A binder for this site on cardiac-type-like myosin-binding protein C, from Laurasiatheria, faces a mixed chemical problem. Acidic and basic side chains lie among small nonpolar groups on the target's strands and loops, so a partner must match both charge and shape.

Target sequence: MGKPRAPTTSIGPSVSAFSKKPRSAEVAAGSPAVFEAETERAGVKVRWQRGGNDISAGDKFGLAAEGTRHTLTVRDVSPADQGSYAVIAGSSKVKFDLKVIEAGKALVSLP

The starting design is an 86-residue minibinder: GYRKYYNYARRGDGVNLEYYRPSPTRAYFEFYKRGSRRVFLWLYFDYKRGRAGAWRRIGENRFRRLSERERRALARFAFRILRRAQ

Each step makes one swap in the binder, working from the best design so far. All structures and binding changes are computed, and none is measured.

The first step, E60K, replaces a loop glutamate that forms a salt bridge with target K20 and lies near the like-charged target E36. The resulting binder is predicted to be looser than the starting design. The model cannot place it reliably, so its contacts are unknown, but lysine probably turns attraction to K20 into repulsion.

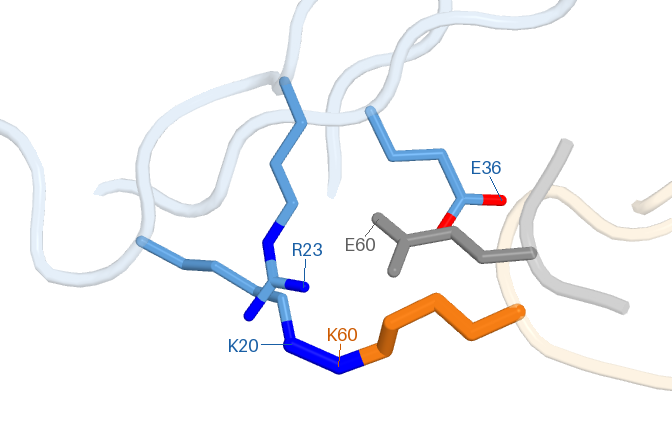
E60K beside target K20, R23 and E36, with the old side chain gray, the new one orange and target residues blue. The close-ups each come from a single predicted structure, whose polar contacts are dashed; the text goes by what most predictions agree on, which may be fewer bonds.

R37H changes a loop arginine that rests against target E66. When it is modeled, the complex is essentially unaffected, and the starting design stays. Histidine keeps the packing and adds a backbone hydrogen bond to E66, suggesting that this contact does not need arginine's charge.

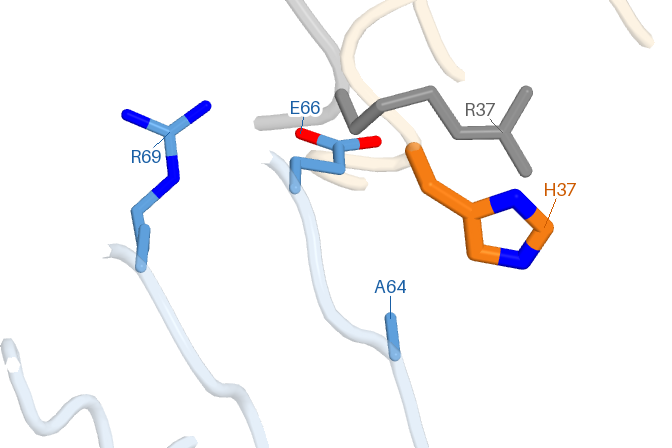
R37H with target A64, E66 and R69.

I81V shortens a helix residue that has no steady contact with the target. This variant is predicted to bind more tightly and is carried forward. Valine also makes no steady contact, but binder Y44 now meets target P32, R75 and D76, while binder N61 leaves target A25 and binder F63 leaves P32. The effect is presumably indirect, perhaps a shift in how the binder's sheet sits.

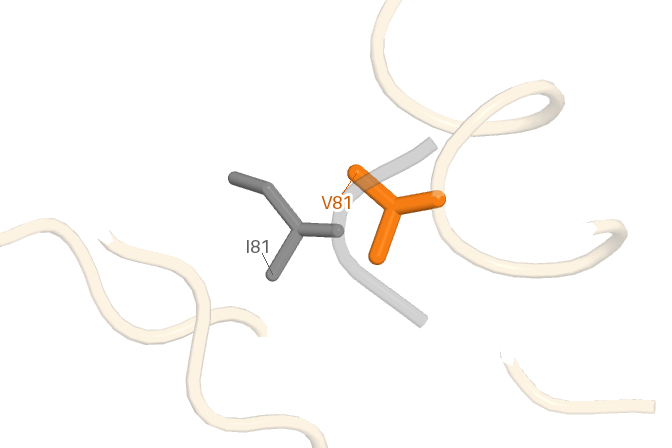
I81V, with no target residue close enough to draw.

E30D shortens a glutamate in strand 3 that lies against target R75 and forms a salt bridge with it. The model expects binding to fall sharply and finds no dependable complex. Since the charge is unchanged, the likely cause is reach: aspartate is one methylene shorter.

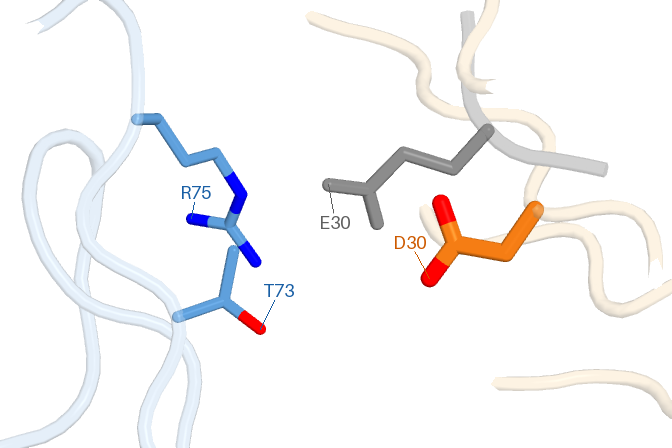
E30D with target T73 and R75.

On the same strand, Y28D replaces a tyrosine that contacts target R75 and D76 and hydrogen-bonds to the latter. The result is a far looser predicted binder, with no trustworthy placement. Aspartate removes the ring's packing surface and may be repelled by D76.

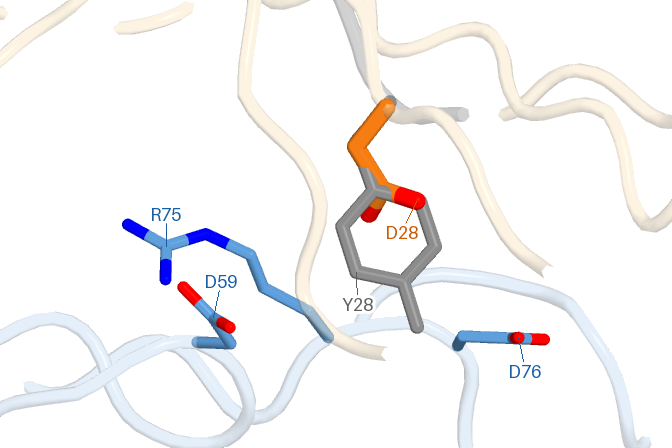
Y28D laid onto the earlier design's pose, with target D59, R75 and D76.

E60K returns, now in the I81V design, where the glutamate both packs and pairs with target K20 and remains near target E36. The modeled complex is strongly destabilized, and its geometry is again uncertain. Any attraction of lysine to E36 apparently cannot replace the pairing with K20.

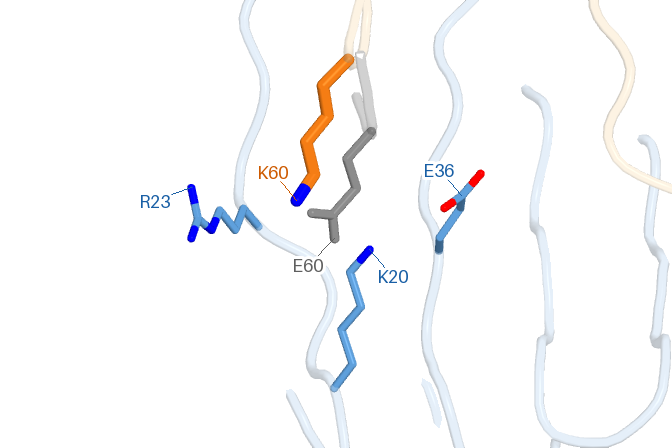
E60K in the I81V design, with target K20, R23 and E36.

E60P exchanges the same partner of target K20 for proline. This variant is predicted to bind much less tightly, and no clear binding mode emerges. Losing the salt bridge could explain both substitutions here, although proline may also distort the loop.

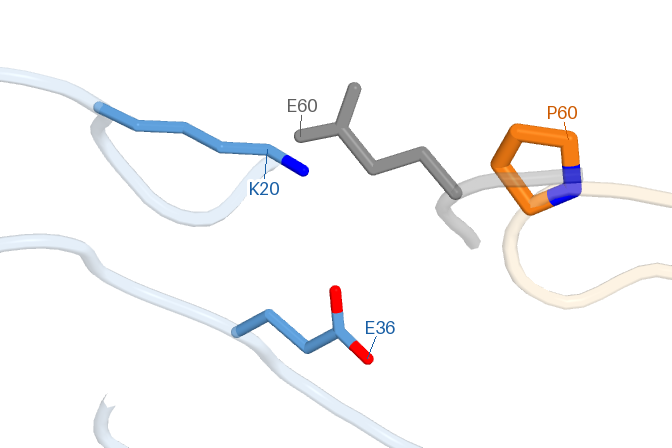
E60P with target K20 and E36.

Y28I puts an aliphatic side chain in place of the tyrosine lying against target R75 and D76. Binding is expected to drop steeply, and the new contacts cannot be assigned. Isoleucine branches next to the backbone and may be the wrong shape to cover R75.

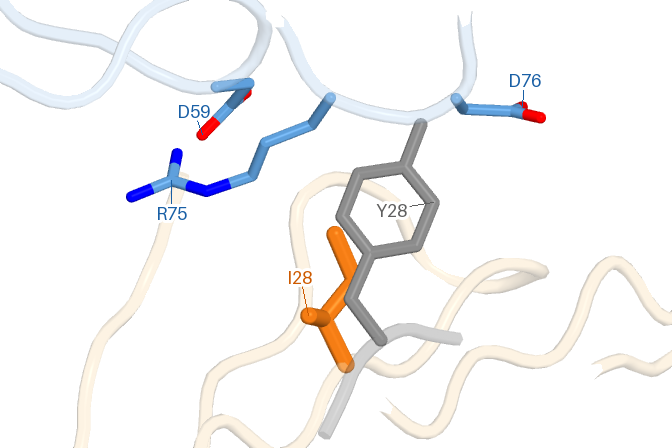
Y28I with target D59, R75 and D76.

R57Y replaces a strand 5 arginine that forms a salt bridge with target E36. It yields a looser predicted binder than the best design so far. Tyrosine lies against target V34 and E36 without pairing charges. Other contacts rearrange: binder Y28 gains a hydrogen bond to the backbone of target G30, while binder Y44 leaves target P32 and R75. Either the lost bridge or the rearrangement could be responsible.

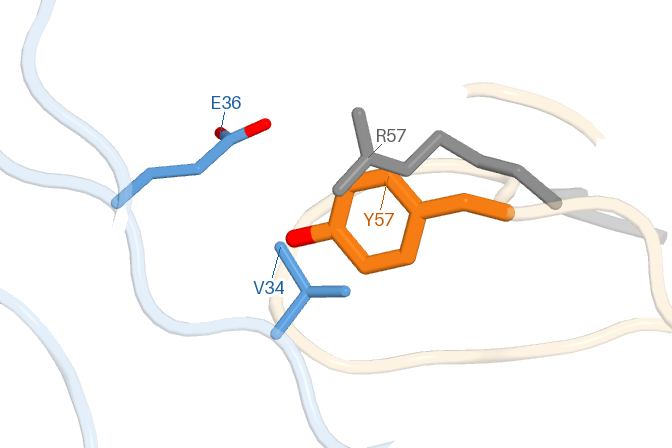
R57Y with target V34 and E36.

F63V trims a strand 6 phenylalanine that touches target V34. In the model the complex is greatly stabilized, and the swap joins I81V. Valine sits against target P32, binder S36 gains a hydrogen bond to target E66, and binder R38 meets target R69. The smaller residue may let the sheet settle better, even though binder R57 loses its bridge to target E36 and some packing against target V108 and L110 disappears.

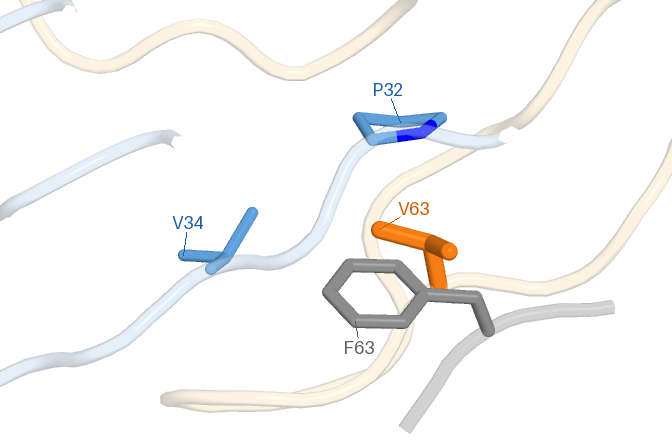
F63V with target P32 and V34.

A52R enlarges a strand 5 alanine that touches target L110 and shares a backbone hydrogen bond with target V108. The variant is predicted to bind far less tightly and cannot be positioned with confidence. Backbone pairing needs a close approach, which a long, charged side chain probably obstructs.

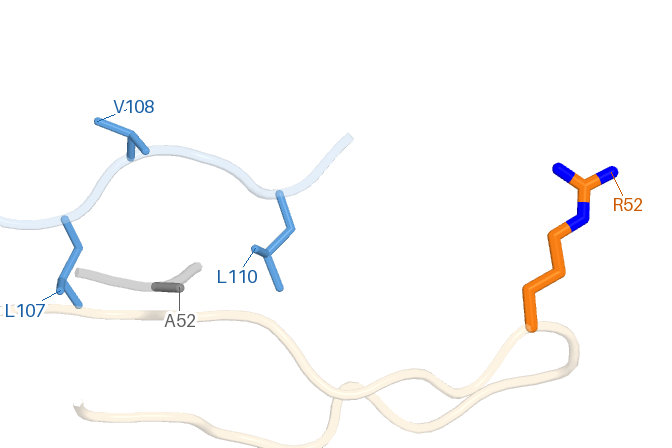
A52R laid onto the earlier design's pose, with target L107, V108 and L110.

R3L changes a strand 1 arginine that only grazes target G58. The model expects binding to hold, and the swap is not kept. Leucine has no steady contact, although binder loops gain contacts with target E66 and R23. The position appears peripheral.

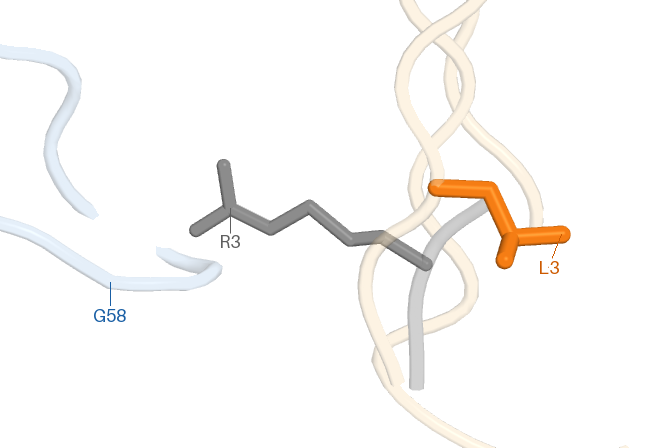
R3L with target G58.

Y44H alters the strand 4 tyrosine spanning target P32, R75 and D76. The resulting binder is predicted to be much looser, with no reliable docked arrangement. The smaller, more polar ring probably cannot cover the same surface.

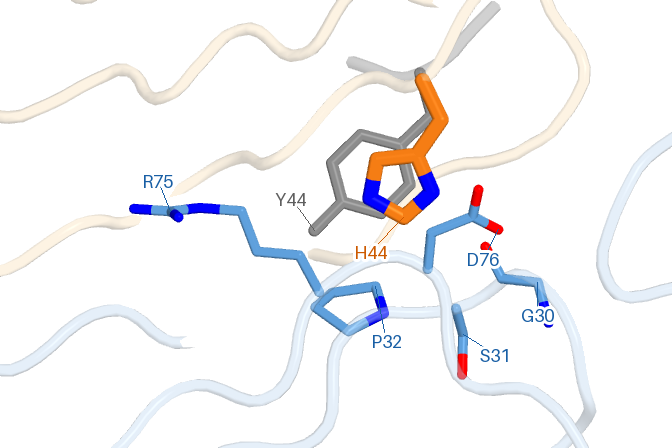
Y44H laid onto the earlier design's pose, with target G30, S31, P32, R75 and D76.

V63I adds a carbon to the valine resting on target P32. The modeled complex is about as stable as before, so valine stays. Isoleucine makes the same contact, suggesting that either branched residue suits this spot better than phenylalanine.

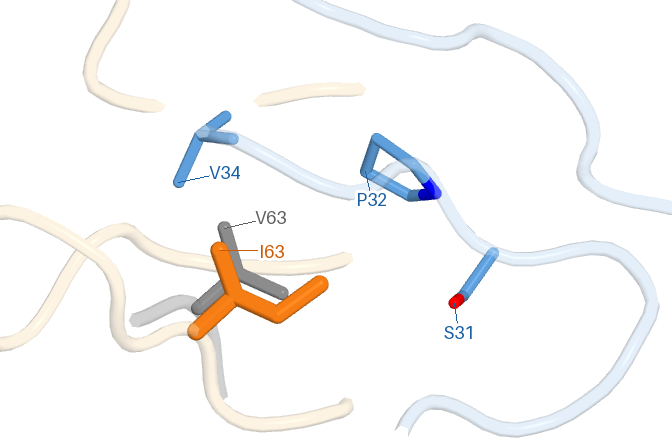
V63I with target S31, P32 and V34.

R38W replaces a loop arginine that pairs with target E36 and touches target R69 despite their like charges. This variant is computed to bind far less tightly. Tryptophan keeps the R69 contact but loses the salt bridge, and binder Y44 slips off target P32 and R75. These losses probably outweigh the relief of repulsion and a restored bridge between binder R57 and E36.

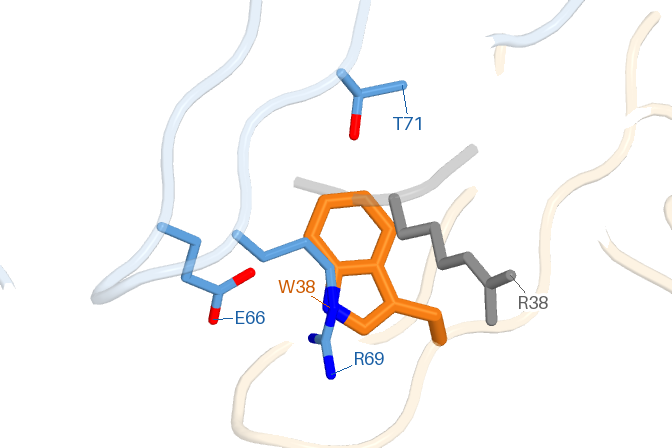
R38W with target E66, R69 and T71, the old binder laid onto the new pose.

E30A removes the carboxylate paired with target R75. Binding is expected to fall steeply, and the model settles on no convincing complex. Together with E30D, this suggests that the position needs both negative charge and length.

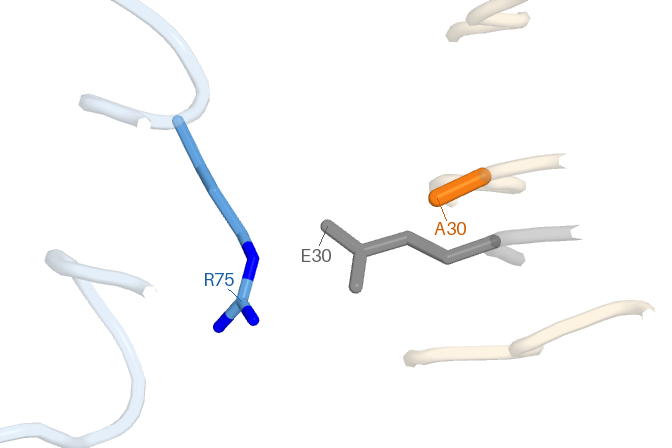
E30A with target R75.

Y28L revisits the tyrosine that contacts target R75 and hydrogen-bonds to target D76. The result is predicted to be about as tight as the best design so far, and is not adopted. Leucine keeps the R75 packing but loses D76, while binder V63 gains target V34. The hydrogen bond thus seems dispensable. Leucine, unlike isoleucine, branches at the same carbon as tyrosine, which may explain the difference, though isoleucine was tried without F63V.

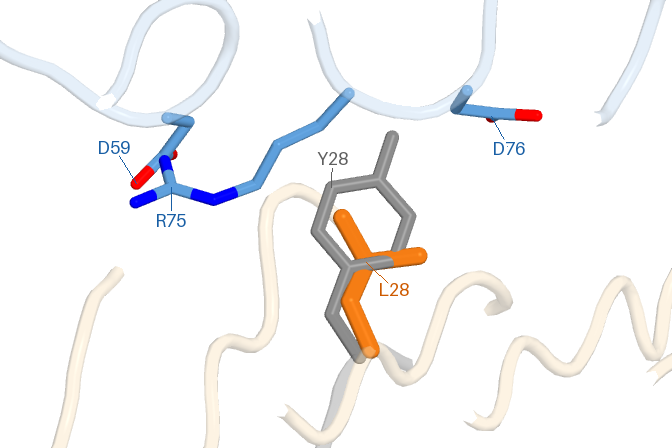
Y28L with target D59, R75 and D76.

W42Y changes a strand 4 tryptophan lying over target P32 and V34. When it is modeled, the complex is stabilized, and the swap is kept. Tyrosine retains only P32. Binder Y47 regains target L110 and binder R57 again pairs with target E36, while binder R38 stops packing against target R69. The smaller ring may allow a better overall fit.

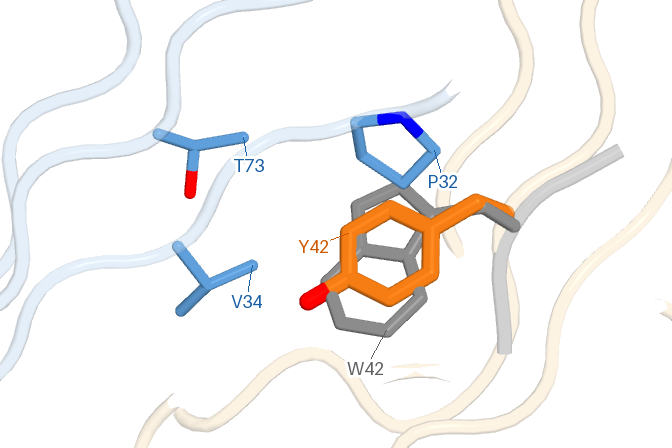
W42Y with target P32, V34 and T73.

The best design overall carries I81V, F63V and W42Y. Its interface is modeled with confidence, and it is predicted to bind far more tightly than the start.

Final sequence: GYRKYYNYARRGDGVNLEYYRPSPTRAYFEFYKRGSRRVFLYLYFDYKRGRAGAWRRIGENRVRRLSERERRALARFAFRVLRRAQ

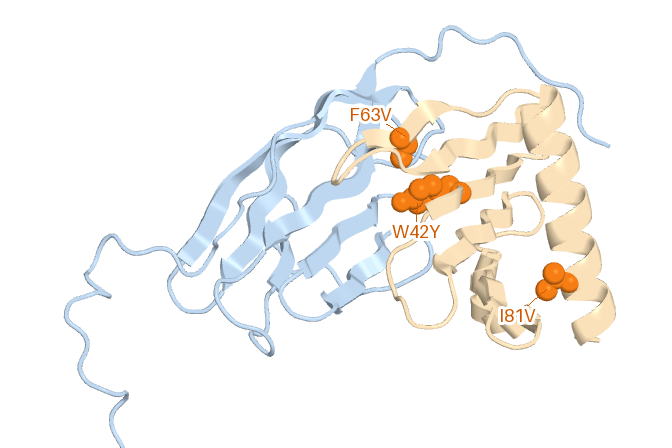
The final complex, with the target pale blue, the binder pale orange and side chains that differ from the start as orange spheres.

The predictions favor a binder sheet that covers target P32 and R75, flanked by matched charges. Around target R75, they favor glutamate at binder position 30, tyrosine at 44, and tyrosine or leucine at 28. Near target P32 they favor moderate size, with tyrosine at binder position 42 and valine or isoleucine at 63. Binder E60 suits target K20, and binder R38 and R57 suit target E36, although the R57 bridge comes and goes. Alanine fits at binder position 52, beside the target's nonpolar tail. Binder positions 3 and 37 tolerate the swaps tried, and valine at 81 is favored without touching the target.

The predictions argue against shortening, removing or reversing the paired charges, putting aspartate or isoleucine at binder position 28, shrinking the ring at 44, placing a long charged residue at 52, and crowding target P32 and V34 with bulkier aromatics at 42 and 63.